Researcher: A tryptophan stands out in this site on the DUF4375 domain-containing protein from Devosia sp. 66-22, with greasy methionine and phenylalanine side chains elsewhere on the surface. What do we start from?
Target: MVAAVTALVISLSGANAAEEDARAAKVMWTAWLCSTYAELSGDAEEQRRLFTLGYSSGQRFVAAAAAGTITAEEANSIVPMVVGFLMAGPSEEFILGRVFESAANQGYDEVVKHDASGMYLELKDWVSDDELKASIASNKYMRGNCELLR
Starting minibinder: MKNKDKNEFNLGFPFTADRIRRLFERYAKKSKNPEHRKLFKKIVDDPELFEKAIKLFRKHARQELRNDSPMTLNEFLEYFAKYLEKQAKKQ

Modeller: That tryptophan is the target's W29, and the binder's P70 rests on it. The binder's F13, L65 and F76 cover a greasy patch around the target's M81 and F85, while its 71-74 stretch runs along the target's N76 to M81. The poses are modelled, and every effect I report is read from a structure prediction model's score for the interface; none of it is measured.

Researcher: Trial 1 combines L11->M, E64->L and P70->Y. In the starting template, L11 sits against the target's G84, E64 only grazes M81, and P70 lies on W29. What happens?

Modeller: The trio scores level with the template, which stays unchanged. The pose shifts: M11 now meets the target's A65 and M87, Y70 covers W29, T30 and L33, and L64 finds nothing lasting. The binder's D68 loses its hydrogen bond to the target's S102, so gains and losses may roughly cancel.

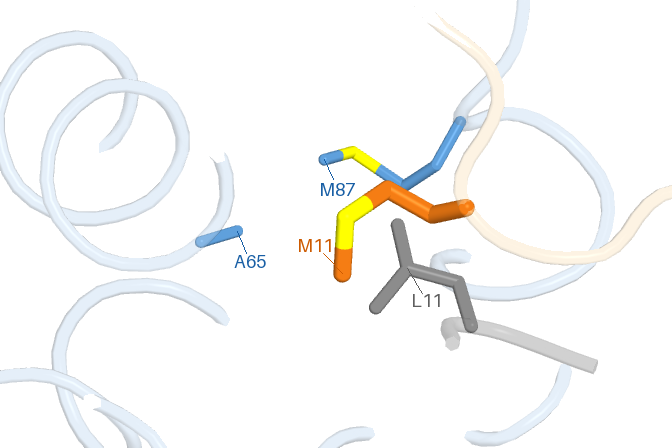
Close-up of L11->M, with the old side chain gray, the new one orange and the target's A65 and M87 blue. Dashes in these pictures mark polar contacts in a single prediction; some don't hold up in repeat predictions, and the text doesn't count them.

Researcher: Trial 2 is a single substitution, P70->E, at the residue lying on the target's W29. How does glutamate do there?

Modeller: It is predicted to bind better than the template, so E70 is carried forward. E70 hydrogen-bonds to the target's T30, and the neighbouring S69 now bonds to and rests against W29, although D68 again loses S102. A likely reason is polarity: glutamate's side chain can hydrogen-bond to a threonine, and proline's cannot.

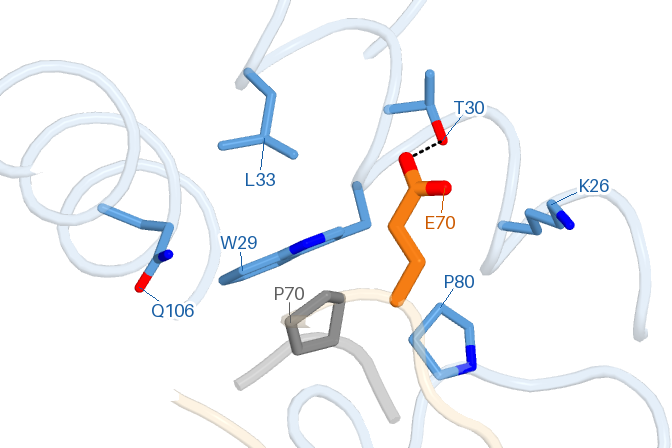
Close-up of P70->E with the target's K26, W29, T30, L33, P80 and Q106.

Researcher: Trial 3 returns to position 11 with L11->Q alone. Does the leucine still touch anything?

Modeller: Not steadily, in the new template's pose. The substitution is predicted to be tolerated, with a score about equal to the template's, and it is not kept. Q11 has no lasting target contact either, which probably explains why so little changes.

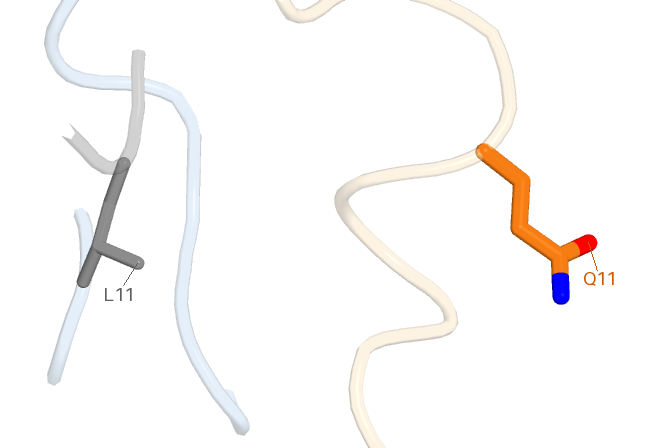
Close-up of L11->Q, where no target residue is near enough to be drawn.

Researcher: Trial 4 makes four substitutions: L11->Y, R26->T, R66->I and E70->W. L11 touches nothing steadily, R26 forms a salt bridge with the target's E73, R66 comes near Q106 and G118, and E70 bonds to T30. Where does that land?

Modeller: Far below the template, which stands. Y11 does gain contacts with the target's A66, E92 and I95, and W70 lies against T30 and L33. But T26 and I66 hold nothing steady. Threonine has no charge to pair with E73, so the lost salt bridge may contribute, though four changes together can't be separated.

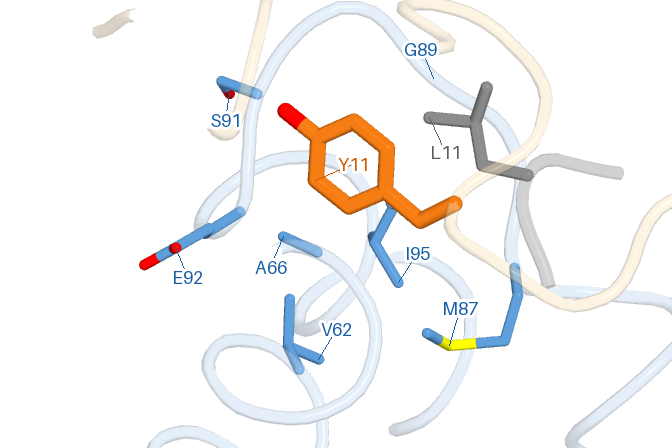
Close-up of L11->Y with the target's V62, A66, M87, G89, S91, E92 and I95.

Researcher: Trial 5 has L11->V, R19->Y and L73->W. L11 is still free of steady contact, R19 skims the target's N76, and L73 pairs with N76 backbone to backbone and rests against it. Does a larger side chain at 73 help?

Modeller: Not in this company: predicted affinity decreases sharply, and the template is kept. Yet W73 keeps its N76 contacts and adds the target's M81 and F85, while positions 11 and 19 barely change. The contacts don't explain the drop. Tryptophan's bulk is a possible cost, but nothing here isolates it.

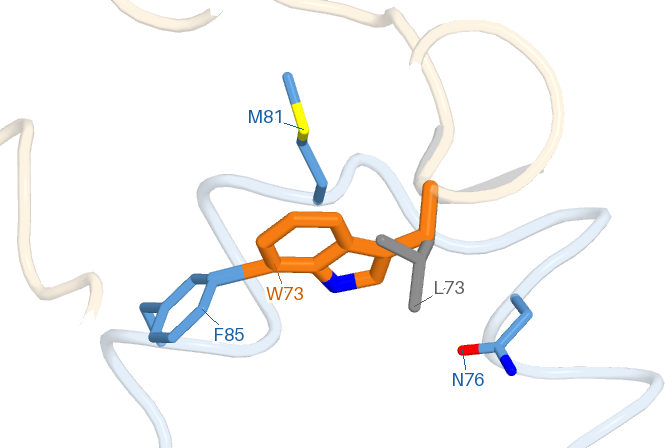
Close-up of L73->W with the target's N76, M81 and F85.

Researcher: Trial 6 is T72->G alone. T72 nestles against the target's S77 and I78. How much does that side chain matter?

Modeller: A great deal, by this prediction: the variant is predicted to bind far more weakly, and T72 stays. G72 only skirts the target's N76, V79 and M81. Glycine has no side chain to fill the space, which probably accounts for the lost packing.

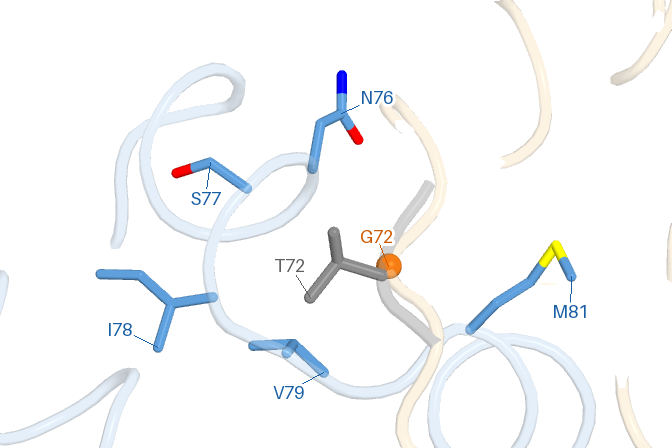
Close-up of T72->G with the target's N76, S77, I78, V79 and M81.

Researcher: Trial 7 tries T72->V, together with N10->Y and R19->N. T72 has the same S77 and I78 contacts, N10 has none that last, and R19 only skims N76. Is valine close enough to threonine?

Modeller: The set scores below the template, so none of it is carried forward. V72 still sits against the target's S77 and I78, but the binder's N74 loses S77. Valine matches threonine in size but lacks its hydroxyl, which may matter; the two companion changes leave that open.

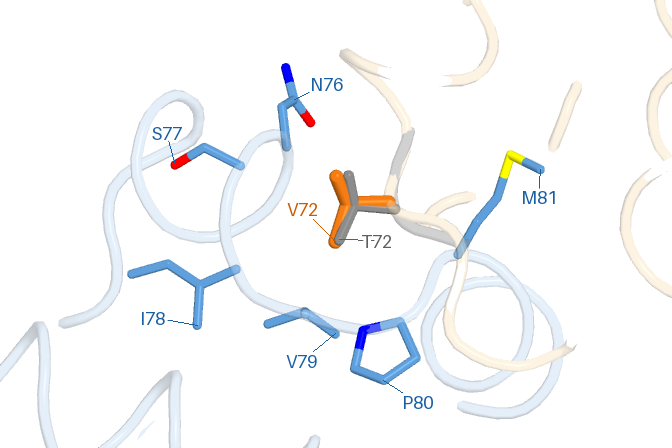
Close-up of T72->V with the target's N76, S77, I78, V79, P80 and M81.

Researcher: Trial 8 joins N10->E, F13->K and F76->W. N10 has no steady contact, F13 lies against the target's G84 and F85, and F76 covers M81. What does the model make of a lysine at 13?

Modeller: The combination is predicted to be tolerated, neither gaining nor losing appreciably, and the template is unchanged. K13 is left only near the target's F85, while W76 still covers M81. The pose shifts, bringing the binder's F9 onto N76 and giving T72 a side-chain hydrogen bond to N76's backbone. Those gains may offset the lost aromatic packing.

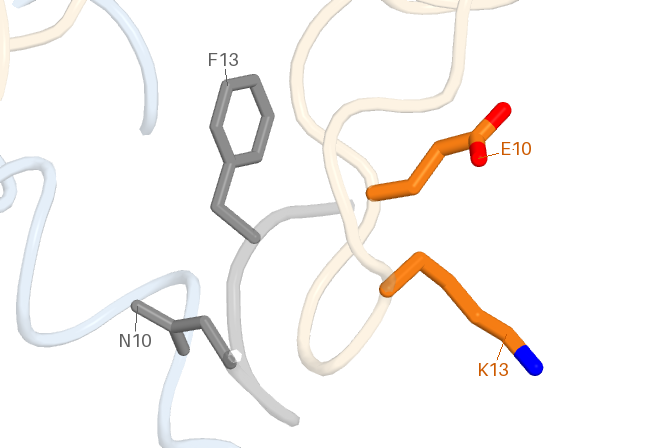
Close-up of F13->K and N10->E, with no target residue near enough to be drawn.

Researcher: Trial 9 brings E70->L, T72->Y and F76->L. These positions hold the T30 hydrogen bond, the S77 and I78 packing, and the M81 contact. Can they all change at once?

Modeller: The prediction is strongly damaging, and the template stays. The model doesn't settle on a reliable pose, so there are no new contacts to read. Tyrosine is much larger than threonine and may not fit at 72, but the other two substitutions could share the blame.

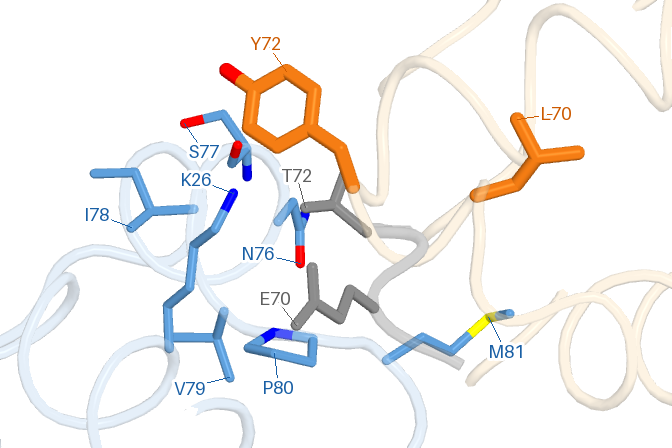
Close-up of T72->Y and E70->L, laid onto the earlier design's pose, with the target's K26, N76, S77, I78, V79, P80 and M81.

Researcher: Trial 10 puts T72->Y with a different partner, R19->S. T72 still rests on the target's S77 and I78, and R19 just skims N76. Does the tyrosine fare differently?

Modeller: No. It scores far below the template, again without a dependable pose, and neither change is kept. Since R19 has so little contact to lose, the result is consistent with tyrosine being too bulky at 72, although it is still not tested alone.

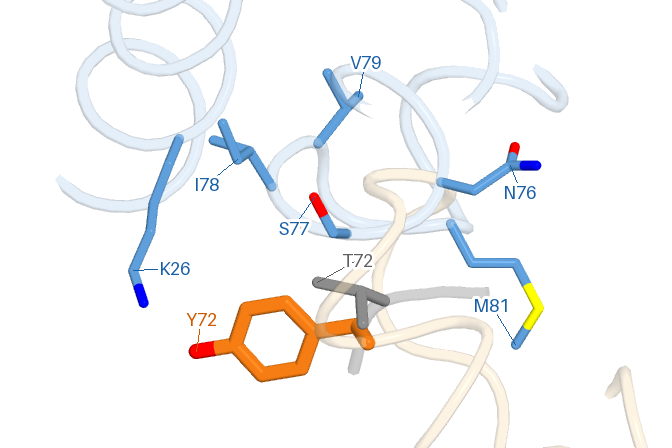
Close-up of T72->Y, laid onto the earlier design's pose, with the target's K26, N76, S77, I78, V79 and M81.

Researcher: Trial 11 contains R22->V, L65->I, N74->E and Y83->W. L65 covers the target's M81, V82 and F85; N74 pairs with N76 through the backbone and also touches S77. R22 and Y83 have no steady contact. What is the verdict?

Modeller: Predicted affinity increases, and all four become part of the template. I65 keeps all three of its neighbours, and E74 keeps the backbone pairing and S77. V22 and W83 still touch nothing steadily. Elsewhere, the binder's A61 reaches the target's F85 and L73 reaches M81; that extra greasy contact may help, but no single substitution can claim the gain.

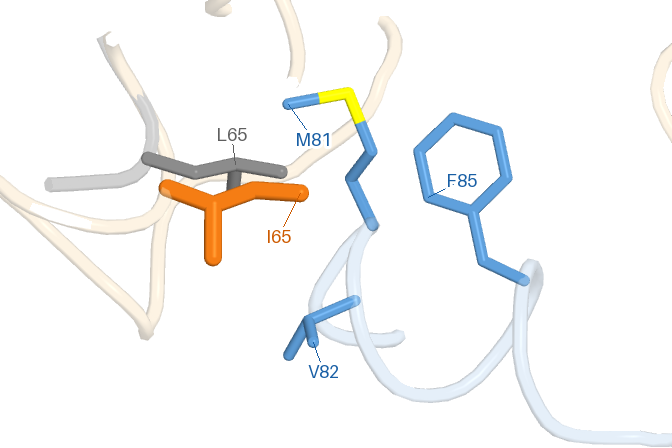
Close-up of L65->I with the target's M81, V82 and F85.

Researcher: Trial 12 changes E8->F, L23->D, I65->K and S69->D. E8 and L23 only graze the target's G89 and N76. I65 sits on M81, V82 and F85, while S69 hydrogen-bonds to W29 through both backbone and side chain and touches Q106. What follows?

Modeller: This set is predicted to bind far worse, so the template holds. No trustworthy pose emerges, and new contacts can't be described. Lysine would place a charge against a greasy patch at 65, a plausible source of trouble, though the trial doesn't separate it from the other three.

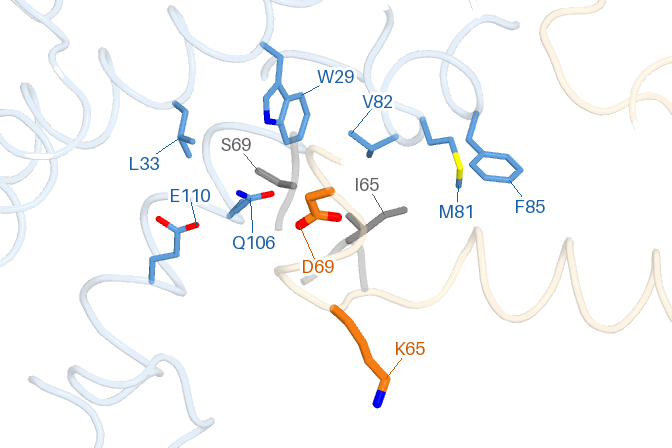
Close-up of S69->D and I65->K with the target's W29, L33, M81, V82, F85, Q106 and E110.

Researcher: Trial 13 keeps S69->D but pairs it with E8->I and F9->Q. F9 lies against the target's P90 and S91, E8 grazes G89, and S69 has its double hold on W29. Is aspartate workable at 69?

Modeller: The trio is predicted to bind more weakly, and the template is retained. D69 still hydrogen-bonds to the target's W29 and touches Q106, but loses the backbone bond and sits near E110. I8 and Q9 make only loose contacts, while E70 gains a salt bridge with K26. Repulsion between D69 and E110, both negative, may be part of the cost.

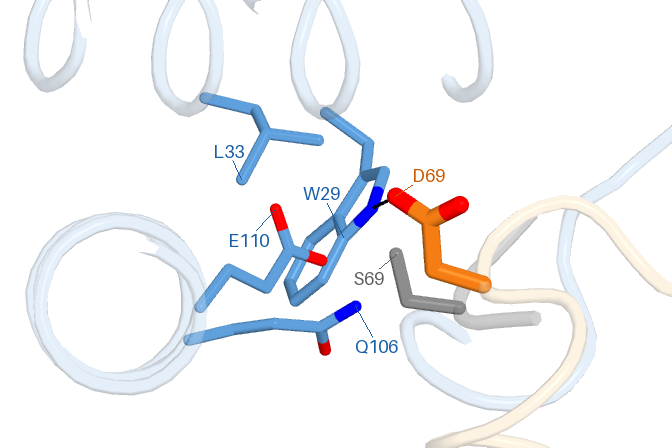
Close-up of S69->D with the target's W29, L33, Q106 and E110.

Researcher: Trial 14 is K6->I, F9->N and T16->I. F9 has the target's P90 and S91 to lean on; K6 and T16 have no steady contact. What changes?

Modeller: The variant scores above the template, and all three are carried forward. The pose shifts. I16 now meets the target's F85, N9 pairs with G89 backbone to backbone, and I6 remains without contact. The binder's L11 pairs with A66 and F13 reaches A65, though F15 lets go of F85. Isoleucine's greasy side chain suits F85 better than threonine's, which may help, but the three changes arrive together.

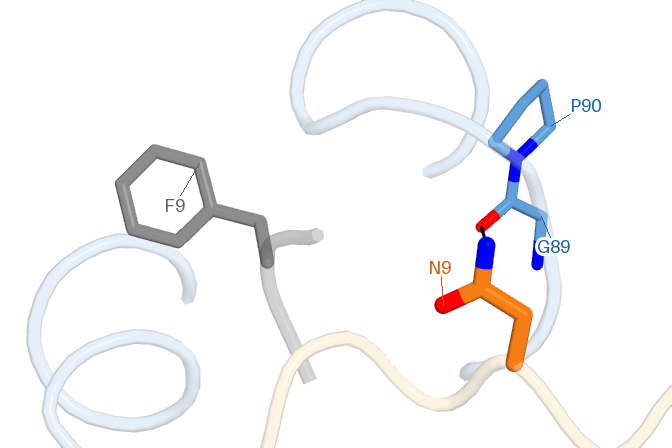
Close-up of F9->N with the target's G89 and P90.

Researcher: Trial 15 groups V22->I, R62->G, E70->D and F76->M. V22 now touches the target's A72, R62 lies along F85, E70 bonds to T30, and F76 covers M81. Are these mild changes?

Modeller: Not together: they are predicted to be severely damaging, and the template is untouched. The model offers no pose firm enough to read contacts from. Glycine at 62 removes the whole side chain that lies along F85, which may contribute, but the fault can't be assigned.

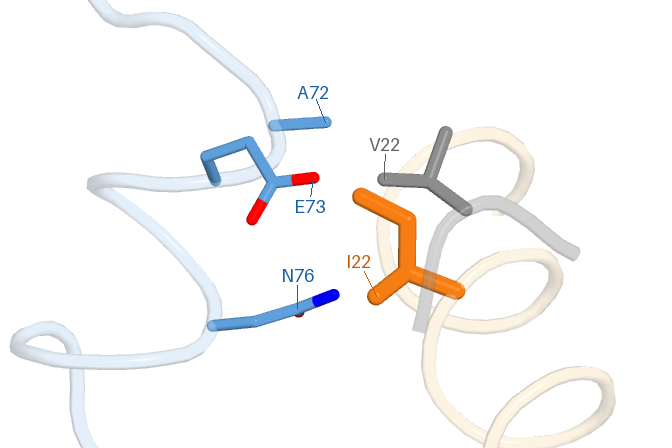
Close-up of V22->I with the target's A72, E73 and N76.

Researcher: Trial 16 has A17->R and L73->F. A17 touches nothing steadily; L73 pairs with the target's N76 through the backbone and rests on N76 and M81. How does phenylalanine compare?

Modeller: The pair is predicted to bind more tightly than the template, and both substitutions are kept. F73 preserves those contacts and adds the target's F85, while R17 stays clear of the target. Aromatic packing on F85 is a plausible reason, but W73 reached F85 too, in a set that scored far lower. Contact alone is therefore not enough, and phenylalanine's smaller size may matter.

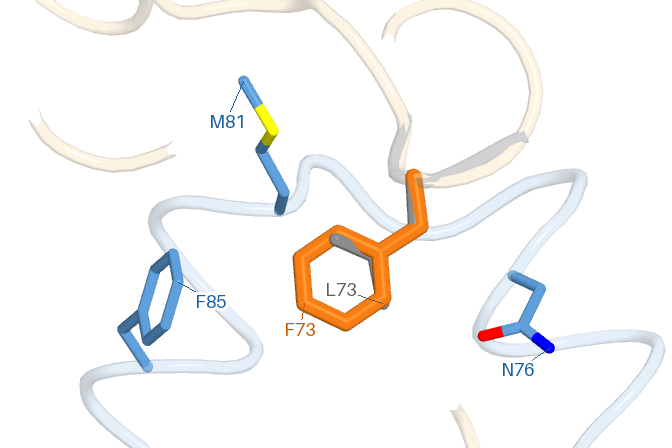
Close-up of L73->F with the target's N76, M81 and F85.

Researcher: Which design stands best overall, and what does it carry?

Modeller: The template after trial 16, predicted to bind far better than the start. It carries K6->I, F9->N, T16->I, A17->R, R22->V, L65->I, P70->E, L73->F, N74->E and Y83->W. Whether it binds in reality is unknown.
Best design: MKNKDINENNLGFPFIRDRIRVLFERYAKKSKNPEHRKLFKKIVDDPELFEKAIKLFRKHARQEIRNDSEMTFEEFLEYFAKWLEKQAKKQ

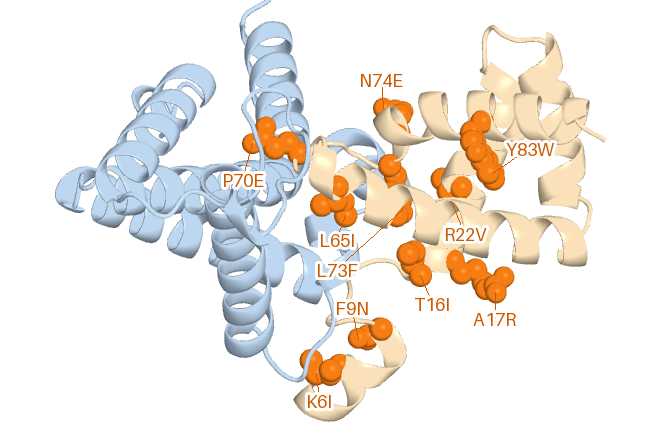
The whole final complex, target pale blue and binder pale orange, with the side chains that differ from the start as orange spheres.

Researcher: So what does this target want from a binder?

Modeller: The predictions favor a greasy core over the target's M81, V82 and F85. Binder positions 16, 65, 73 and 76 supply it: isoleucine at 16, leucine or isoleucine at 65, phenylalanine at 73 and 76. Tryptophan at 76 was tolerated within a set. F13 adds packing on G84 and its neighbours, though a set with lysine there held level.

Researcher: And around the core?

Modeller: Keep threonine at 72, against S77 and I78. Glycine alone is costly there, and the sets with valine or tyrosine all fell. Glutamate at 70 suits T30 and beats proline directly; sets that replaced it with tryptophan, leucine or aspartate did poorly. Small, uncharged serine at 69 suits W29, with E110 nearby as a reason to avoid negative charge.

Researcher: What else should a designer avoid?

Modeller: Be wary of a charge at 65 and of tryptophan at 73, though both warnings come from grouped substitutions. Preserve the backbone pairing with N76 at 73 and 74. Position 11 looks more forgiving: glutamine alone changed little, at least in an early pose where leucine had no steady contact.